User: The target is a peptidase A1 domain-containing protein from Opisthorchiidae.

Target sequence: MFKTYATVGISIICRISYGDKVLCHPCRVIVDTGSPNSFGPRKSLQKVLAKDGLEDIGHGVLYALPENLLRVQPIKITMRSNTFTLSGDELVREWNEKFIFAIIIDLDAETKDWIFGVSLLRFFHTIFDQQNSQVGVARNV

Starting nanobody, numbered sequentially along the chain: EVQLVESGGGVVQPGGSLRLSCVASRINFSTSINAWYRQTPGNQRDWLATIVKSGTTYYADSVKGRFTVSRDNAKNTVYLQMNSLRPEDTALYYCRDFRNYYWGQGTLVTVSS

The predicted pose of the binder on its target:
């Protein structure tokens, strides 16, 4: 029933919000199990994350210090009628007293697509339907 | 709905100690990140300490060495042990959980002779 592949650039259409702010609707998300990292559009993310104390350590990689960590808001992903919520502790990884944000801001300012790599996909079951160029996503537990 | 309840505040003399408690319903502190804050009138809330899922702790410079955050998973309670209290520690103290957006009522600590 449940099946996992190596990388296939199949996309999903969803709504993504950060806290109370809708970042995009529709959003196109490329599901990429071969990428360790996830990427999001600069226009969607840069201002809202900076306002919550995330700083750029270089090349769109963001971090929070412990004093700002609880300012990080959840990301909600809505697909059809299902909403999946990632809390801030699922969106950050501790490294050298910094908490690295799971989504890298894409360097190309004109990119509108999201890429969900392992940094986010580890919280979901994914089912690939290559014949129909579709992917099914379900929340782990 | 998640509710966080702070308790243990009171009046103490300078140099004294207090232990604050934070109890939650409907969340499991052992799988979350928690923090303590304090606020004086007219000011923003100041971050004091964070405890992460692994048990690693972080402190603001102003309280490092005097305050200790800890967690008792059996009681689903987070503590802030405050030692060597000074008048400048007088404030309303709040706990936060990473999965909870809302502030509680806090617990008042007054350090005065």
């Amino acid at each position: 029933m449940f099946k996992t592949y190596a990388t296939v650039g199949i996309s999903i259409i969803c709504r993504i919000s950060y806290g109370d702010k809708v970042l995009c609707h529709p959003c196109r998300v490329i599901v990429d199990t071969g990428s360790p990292n996830s990427f999001g559009p600069r226009k969607s993310l840069q201002k809202v994350l900076a306002k919550d104390g995330l700083e750029d350590i270089g090349h769109g990689v963001l971090y929070a210090l412990p004093e700002n960590l609880l300012r990080v808001q959840p990301i909600k992903i809505t697909m059809r009628s299902n909403t999946f919520t990632l809390s801030g502790d699922e969106l950050v990884r501790e490294w050298n007293e910094k908490f690295i944000f799971a989504i890298i801001i894409d360097l190309d300012a004109e990119t509108k697509d999201w890429i969900f790599g392992v940094s986010l996909l580890r919280f979901f079951h994914t089912i690939f339907d290559q014949q129909n160029s579709q992917v099914g996503v379900a929340r782990n537990v | 709905e998640v509710q966080l309840v702070e308790s243990g505040g009171g009046v103490v003399q300078p140099g004294g100690s207090l232990r604050l408690s934070c109890v939650a319903s409907r969340i499991n502190f052992s799988t979350s990140i928690n923090a303590w804050y304090r606020q004086t009138p007219g000011n923003q809330r100041d971050w004091l300490a964070t405890i992460v899922k692994s048990g690693t702790t972080y402190y603001a410079d102003s309280v490092k060495g005097r305050f200790t955050v800890s967690r008792d998973n059996a009681k689903n309670t987070v503590y802030l042990q405050m030692n060597s209290l000074r008048p400048e520690d007088t404030a309303l103290y709040y706990c936060r959980d990473f999965r909870n957006y809302y502030w509680g009522q806090g617990t008042l600590v007054t350090v005065s002779s």

Model: All structures and binding outcomes here are predicted rather than measured.

User: What does T50F do to the nanobody?

Model: T50F is expected to make it a weaker binder. In CDR2, threonine only grazes target P66, whereas phenylalanine packs against P66, L69, L70 and F99. Binder R96 loses its hydrogen bond to the target's L70 backbone, so the added bulk may shift the fit.

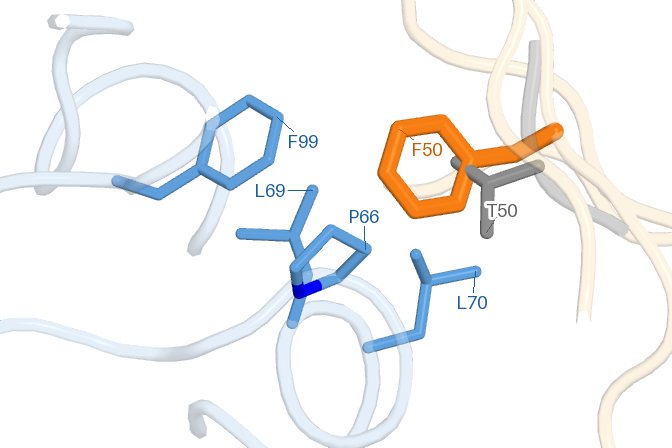
T50F, old side chain gray and new orange, with target P66, L69, L70 and F99 in blue. In every panel, a dashed line is a polar contact in that particular model; a bond that most other predictions lack is treated as absent in the text.

User: How about R96I?

Model: R96I is expected to give a much weaker binder. Isoleucine cannot supply this CDR3 arginine's hydrogen bond to the target's L70 backbone, and no reliable complex is predicted.

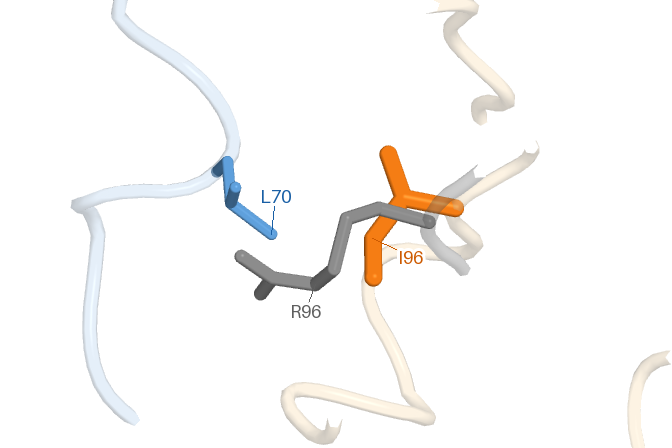
R96I beside target L70.

User: And Y58R, R96Q and D97I together?

Model: A much weaker binder is expected. In the parent sequence, Y58 of CDR2 rests against target P66, E97 and F99 and hydrogen-bonds to E94. Losing that ring may hurt, but the variant's placement is uncertain and the changes cannot be separated.

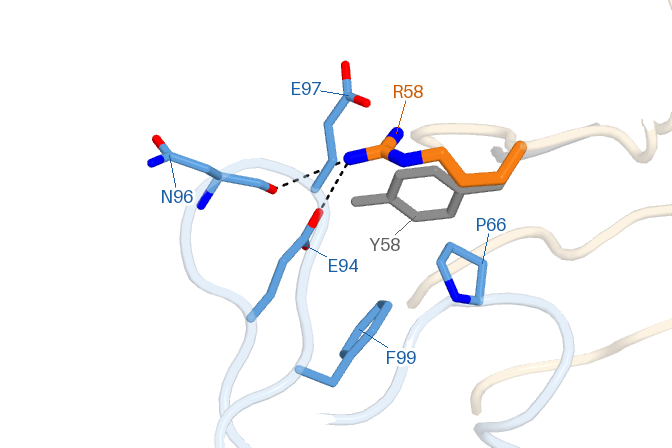
Y58R with target P66, E94, N96, E97 and F99.

User: What about S32Q, T56I and Y58D?

Model: This variant is also expected to be a far weaker binder, with no dependable docking. Binder S32 and T56 had little or no contact. Y58D is a plausible culprit, putting negative charge near target E94 and E97.

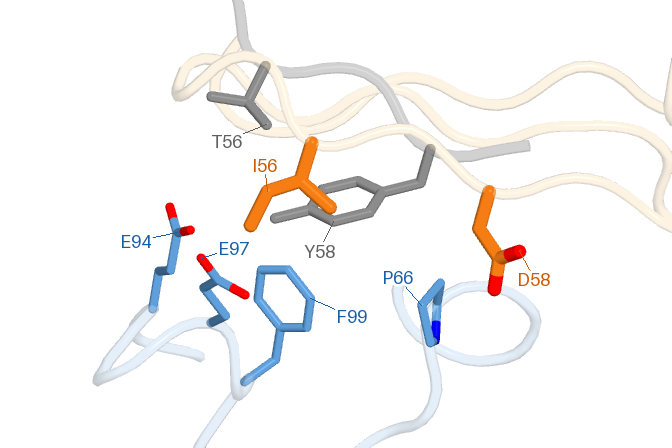
Y58D and T56I with target P66, E94, E97 and F99.

User: What happens with A35F, K53R and F98H?

Model: The result is expected to be a stronger binder and becomes the parent sequence. In CDR1, F35 reaches target L69 as well as L70. Binder R53 hydrogen-bonds to the backbone of target D89, which lysine only brushed. Binder H98 keeps a ring against both leucines, gives up target V72 and V92, and hydrogen-bonds to the L69 and D89 backbones. Any of these could contribute. Binder R96 loses its hydrogen bond, so that bond appears dispensable.

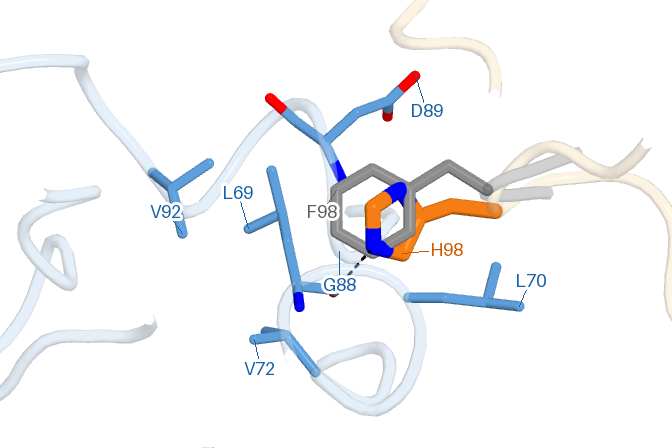
F98H with target L69, L70, V72, G88, D89 and V92.

User: And F35Y, Y58K and R96W?

Model: They are expected to yield a much weaker binder. The changes disturb two side chains lying against target L70 and remove the tyrosine bonded to target E94. Without a trustworthy complex, the new contacts are unknown.

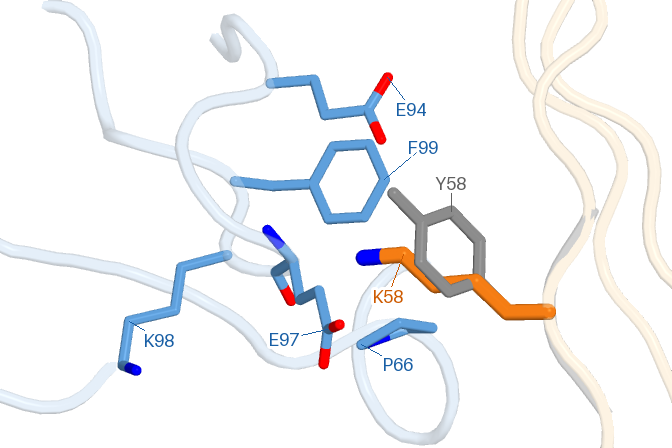
Y58K, laid onto the earlier design's pose, with target P66, E94, E97, K98 and F99.

User: How do F35I, T50L and R96Y fare?

Model: Expect a far weaker binder. Binder I35 loses phenylalanine's hold on target L69 and L70. Binder L50 touches target P66 but lacks the hydroxyl that bonded to its backbone, while Y96 keeps arginine's contact with target L70. Two polar links to target D89 also disappear.

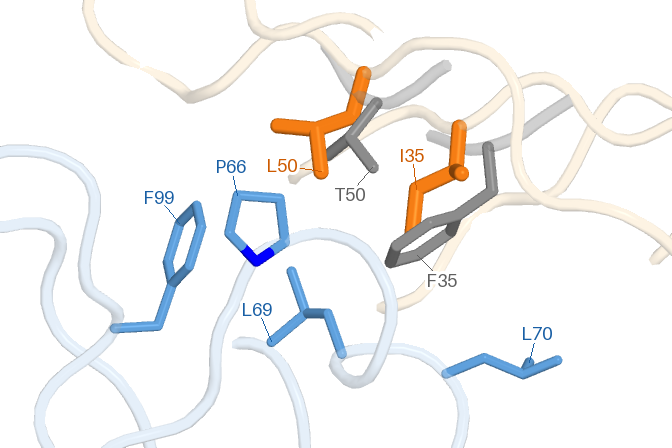
T50L and F35I with target P66, L69, L70 and F99.

User: What of I33D, S54K and H98V?

Model: This combination is expected to be a much weaker binder and cannot be placed reliably. Binder I33 lay against target L69 and D89, a leucine and an acid that probably both disfavor aspartate. Valine also cannot reproduce histidine's hydrogen bonds.

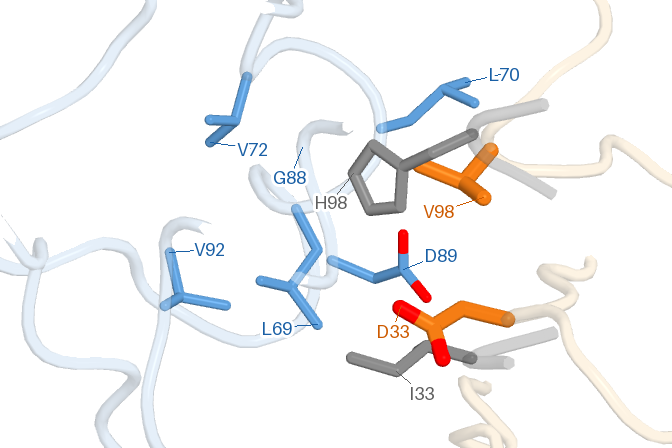
H98V and I33D with target L69, L70, V72, G88, D89 and V92.

User: And S54R, T56N and R96V?

Model: A far weaker binder is expected, with no convincing complex. Binder S54 and T56 only skimmed target E94, while R96 leaned on target L70. Given R96I, losing that arginine is a likely cause.

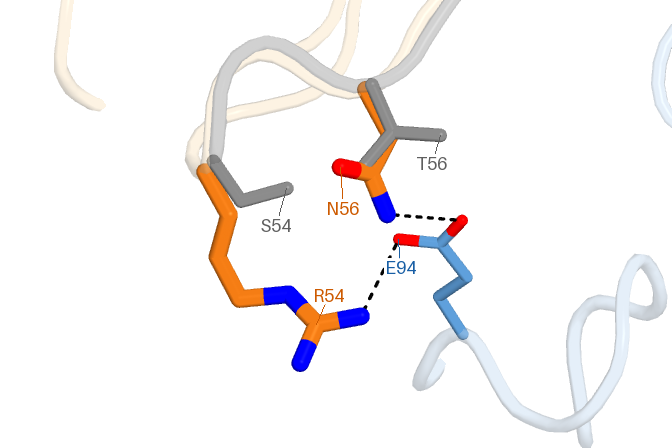
T56N and S54R near target E94.

User: What do F35A, R53K and T56S do?

Model: They are expected to leave the binder about as strong, so the parent sequence stays. Alanine gives up target L69, but lysine forms a salt bridge with target D89 and serine hydrogen-bonds to E94. The polar gains may offset the lost packing.

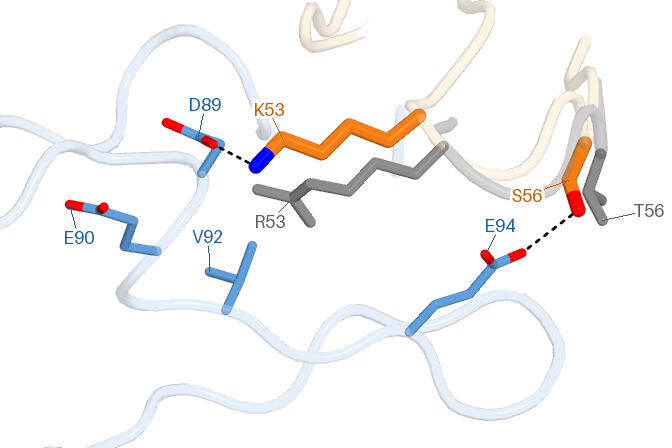
R53K and T56S with target D89, E90, V92 and E94.

User: And F35V alone?

Model: F35V is expected to produce a much weaker binder, without a reliable docking. The ring covering target L69 and L70 is gone. Since alanine can be tolerated here, valine's branched shape may matter more than its size.

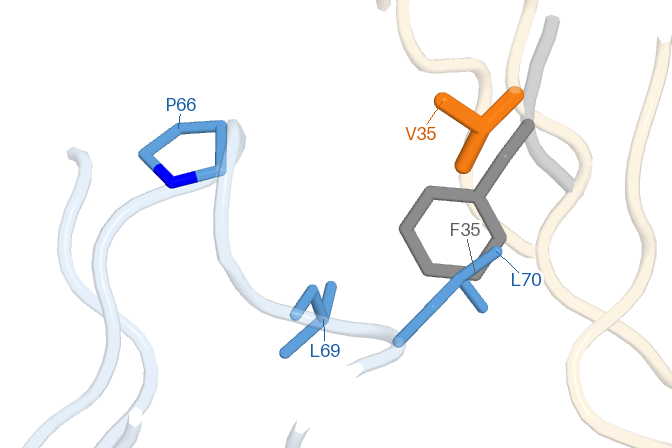
F35V with target P66, L69 and L70.

User: How about F29L, T56S and H98F?

Model: A binder of similar strength is expected, and the changes are not kept. Binder F98 lacks histidine's hydrogen bonds but retains its packing and adds target V72, suggesting either ring fits. Binder positions 29 and 56 still make little or no contact.

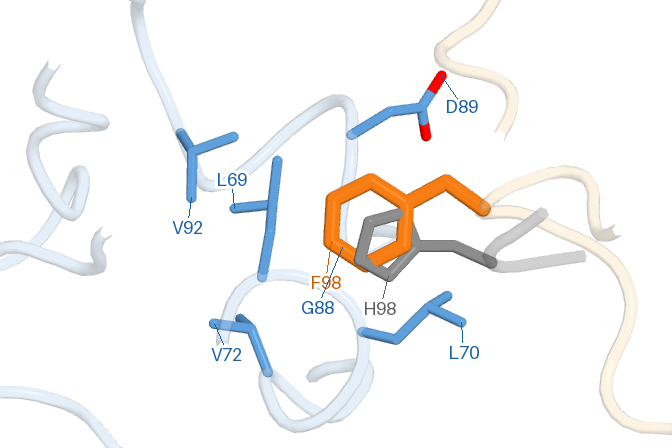
H98F with target L69, L70, V72, G88, D89 and V92.

User: What about I33V, T56R and Y58T?

Model: That variant is expected to be a far weaker binder, and its placement is unresolved. Valine shortens the side chain facing target L69, and threonine probably cannot span target P66, E94, E97 and F99 as tyrosine does.

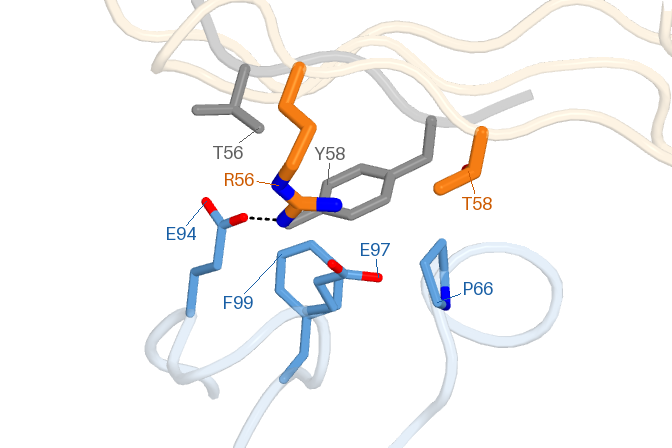
Y58T and T56R with target P66, E94, E97 and F99.

User: And D97M?

Model: D97M is expected to give a stronger binder and joins the parent sequence. Both side chains at this CDR3 position merely graze target L70, though binder R99 gains contact with target S87. The contacts do not clearly explain the improvement.

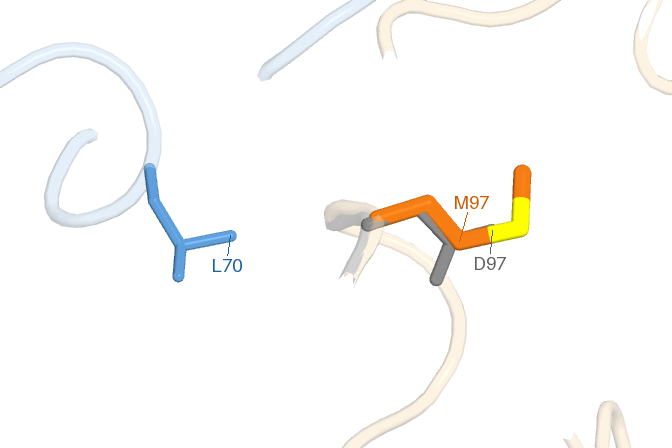
D97M beside target L70.

User: What happens with T31D, F35A and T56S?

Model: The expectation is a much weaker binder. Alanine again loses target L69, and binder Y37 and R96 leave target L70. This time serine makes no hydrogen bond, and binder R53 loses its bond to the target's D89 backbone. The new aspartate may also repel D89.

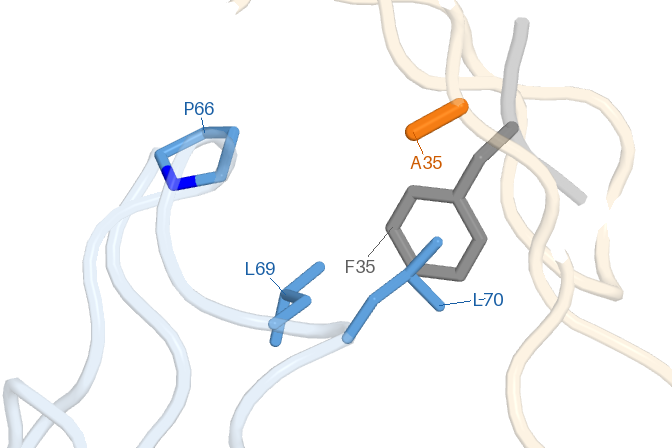
F35A with target P66, L69 and L70.

User: And T56R alone?

Model: With T56R, the nanobody is expected to be a weaker binder. Arginine turns a glancing contact with target E94 into a salt bridge, but binder H98 stops packing against target L69 and binder R99 loses its hydrogen bond to target S87. Those losses may outweigh the charge pair.

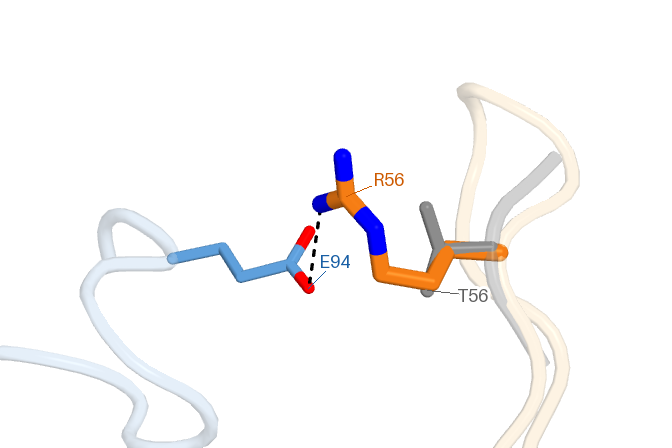
T56R beside target E94.

User: What does S30G do?

Model: S30G is expected to make a far weaker binder, with no credible complex. This serine has no consistent target contact, so contacts offer no explanation. Glycine might loosen CDR1.

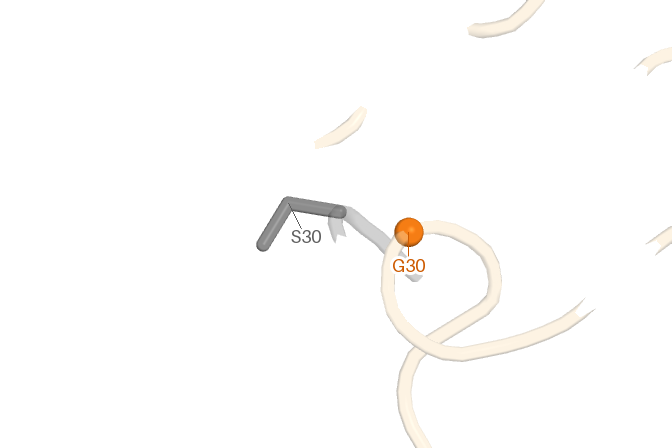
S30G, with no target residue close enough to draw.

User: How about V52A, T56R and Y101E?

Model: This variant is expected to be a stronger binder and becomes the parent sequence. Binder A52 keeps valine's contact with target F99, which binder I33 now reaches too. Binder R56 lies against target E94, and binder S54 gains a hydrogen bond to it. Binder position 101 stays off the interface. Because T56R alone was unfavorable, the smaller alanine may let CDR2 settle differently, but no variant isolates that.

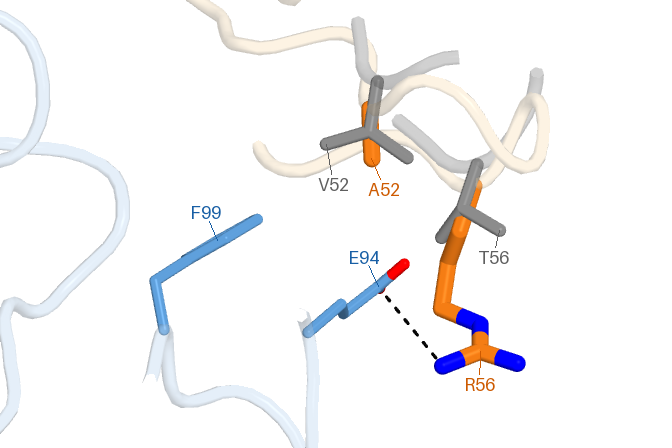
V52A and T56R with target E94 and F99.

User: Which design is best overall, and what does this target want?

Model: The best carries A35F, V52A, K53R, T56R, D97M, F98H and Y101E, and is expected to be a much stronger binder than the starting nanobody.

Its sequence: EVQLVESGGGVVQPGGSLRLSCVASRINFSTSINFWYRQTPGNQRDWLATIARSGRTYYADSVKGRFTVSRDNAKNTVYLQMNSLRPEDTALYYCRMHRNEYWGQGTLVTVSS

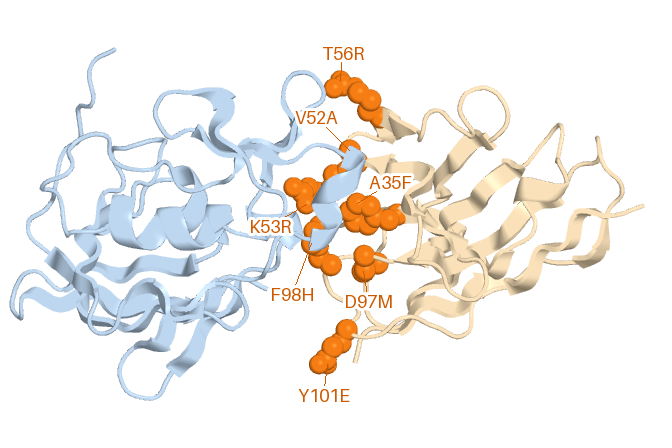
The final complex, target pale blue and binder pale orange, with side chains that differ from the start as orange spheres.

The predictions favor covering target L69 and L70 with rings: phenylalanine at binder position 35 and histidine or phenylalanine at 98, supported by I33, Y37 and R96. Around target P66, E94 and F99, they favor binder W47 and Y58, a small hydrogen-bonding T50, and A52 in company with R56. Binder R53 and R99 supply polar partners for the target's acidic patch at D89 and E90.

They disfavor replacing binder R96 or Y58, although Y58 only changes alongside other residues. They also argue against branched side chains at binder position 35, bulk at 50, glycine at 30, and probably acids facing the target's acids. Extra packing or a new salt bridge does not guarantee stronger predicted binding when existing contacts are lost.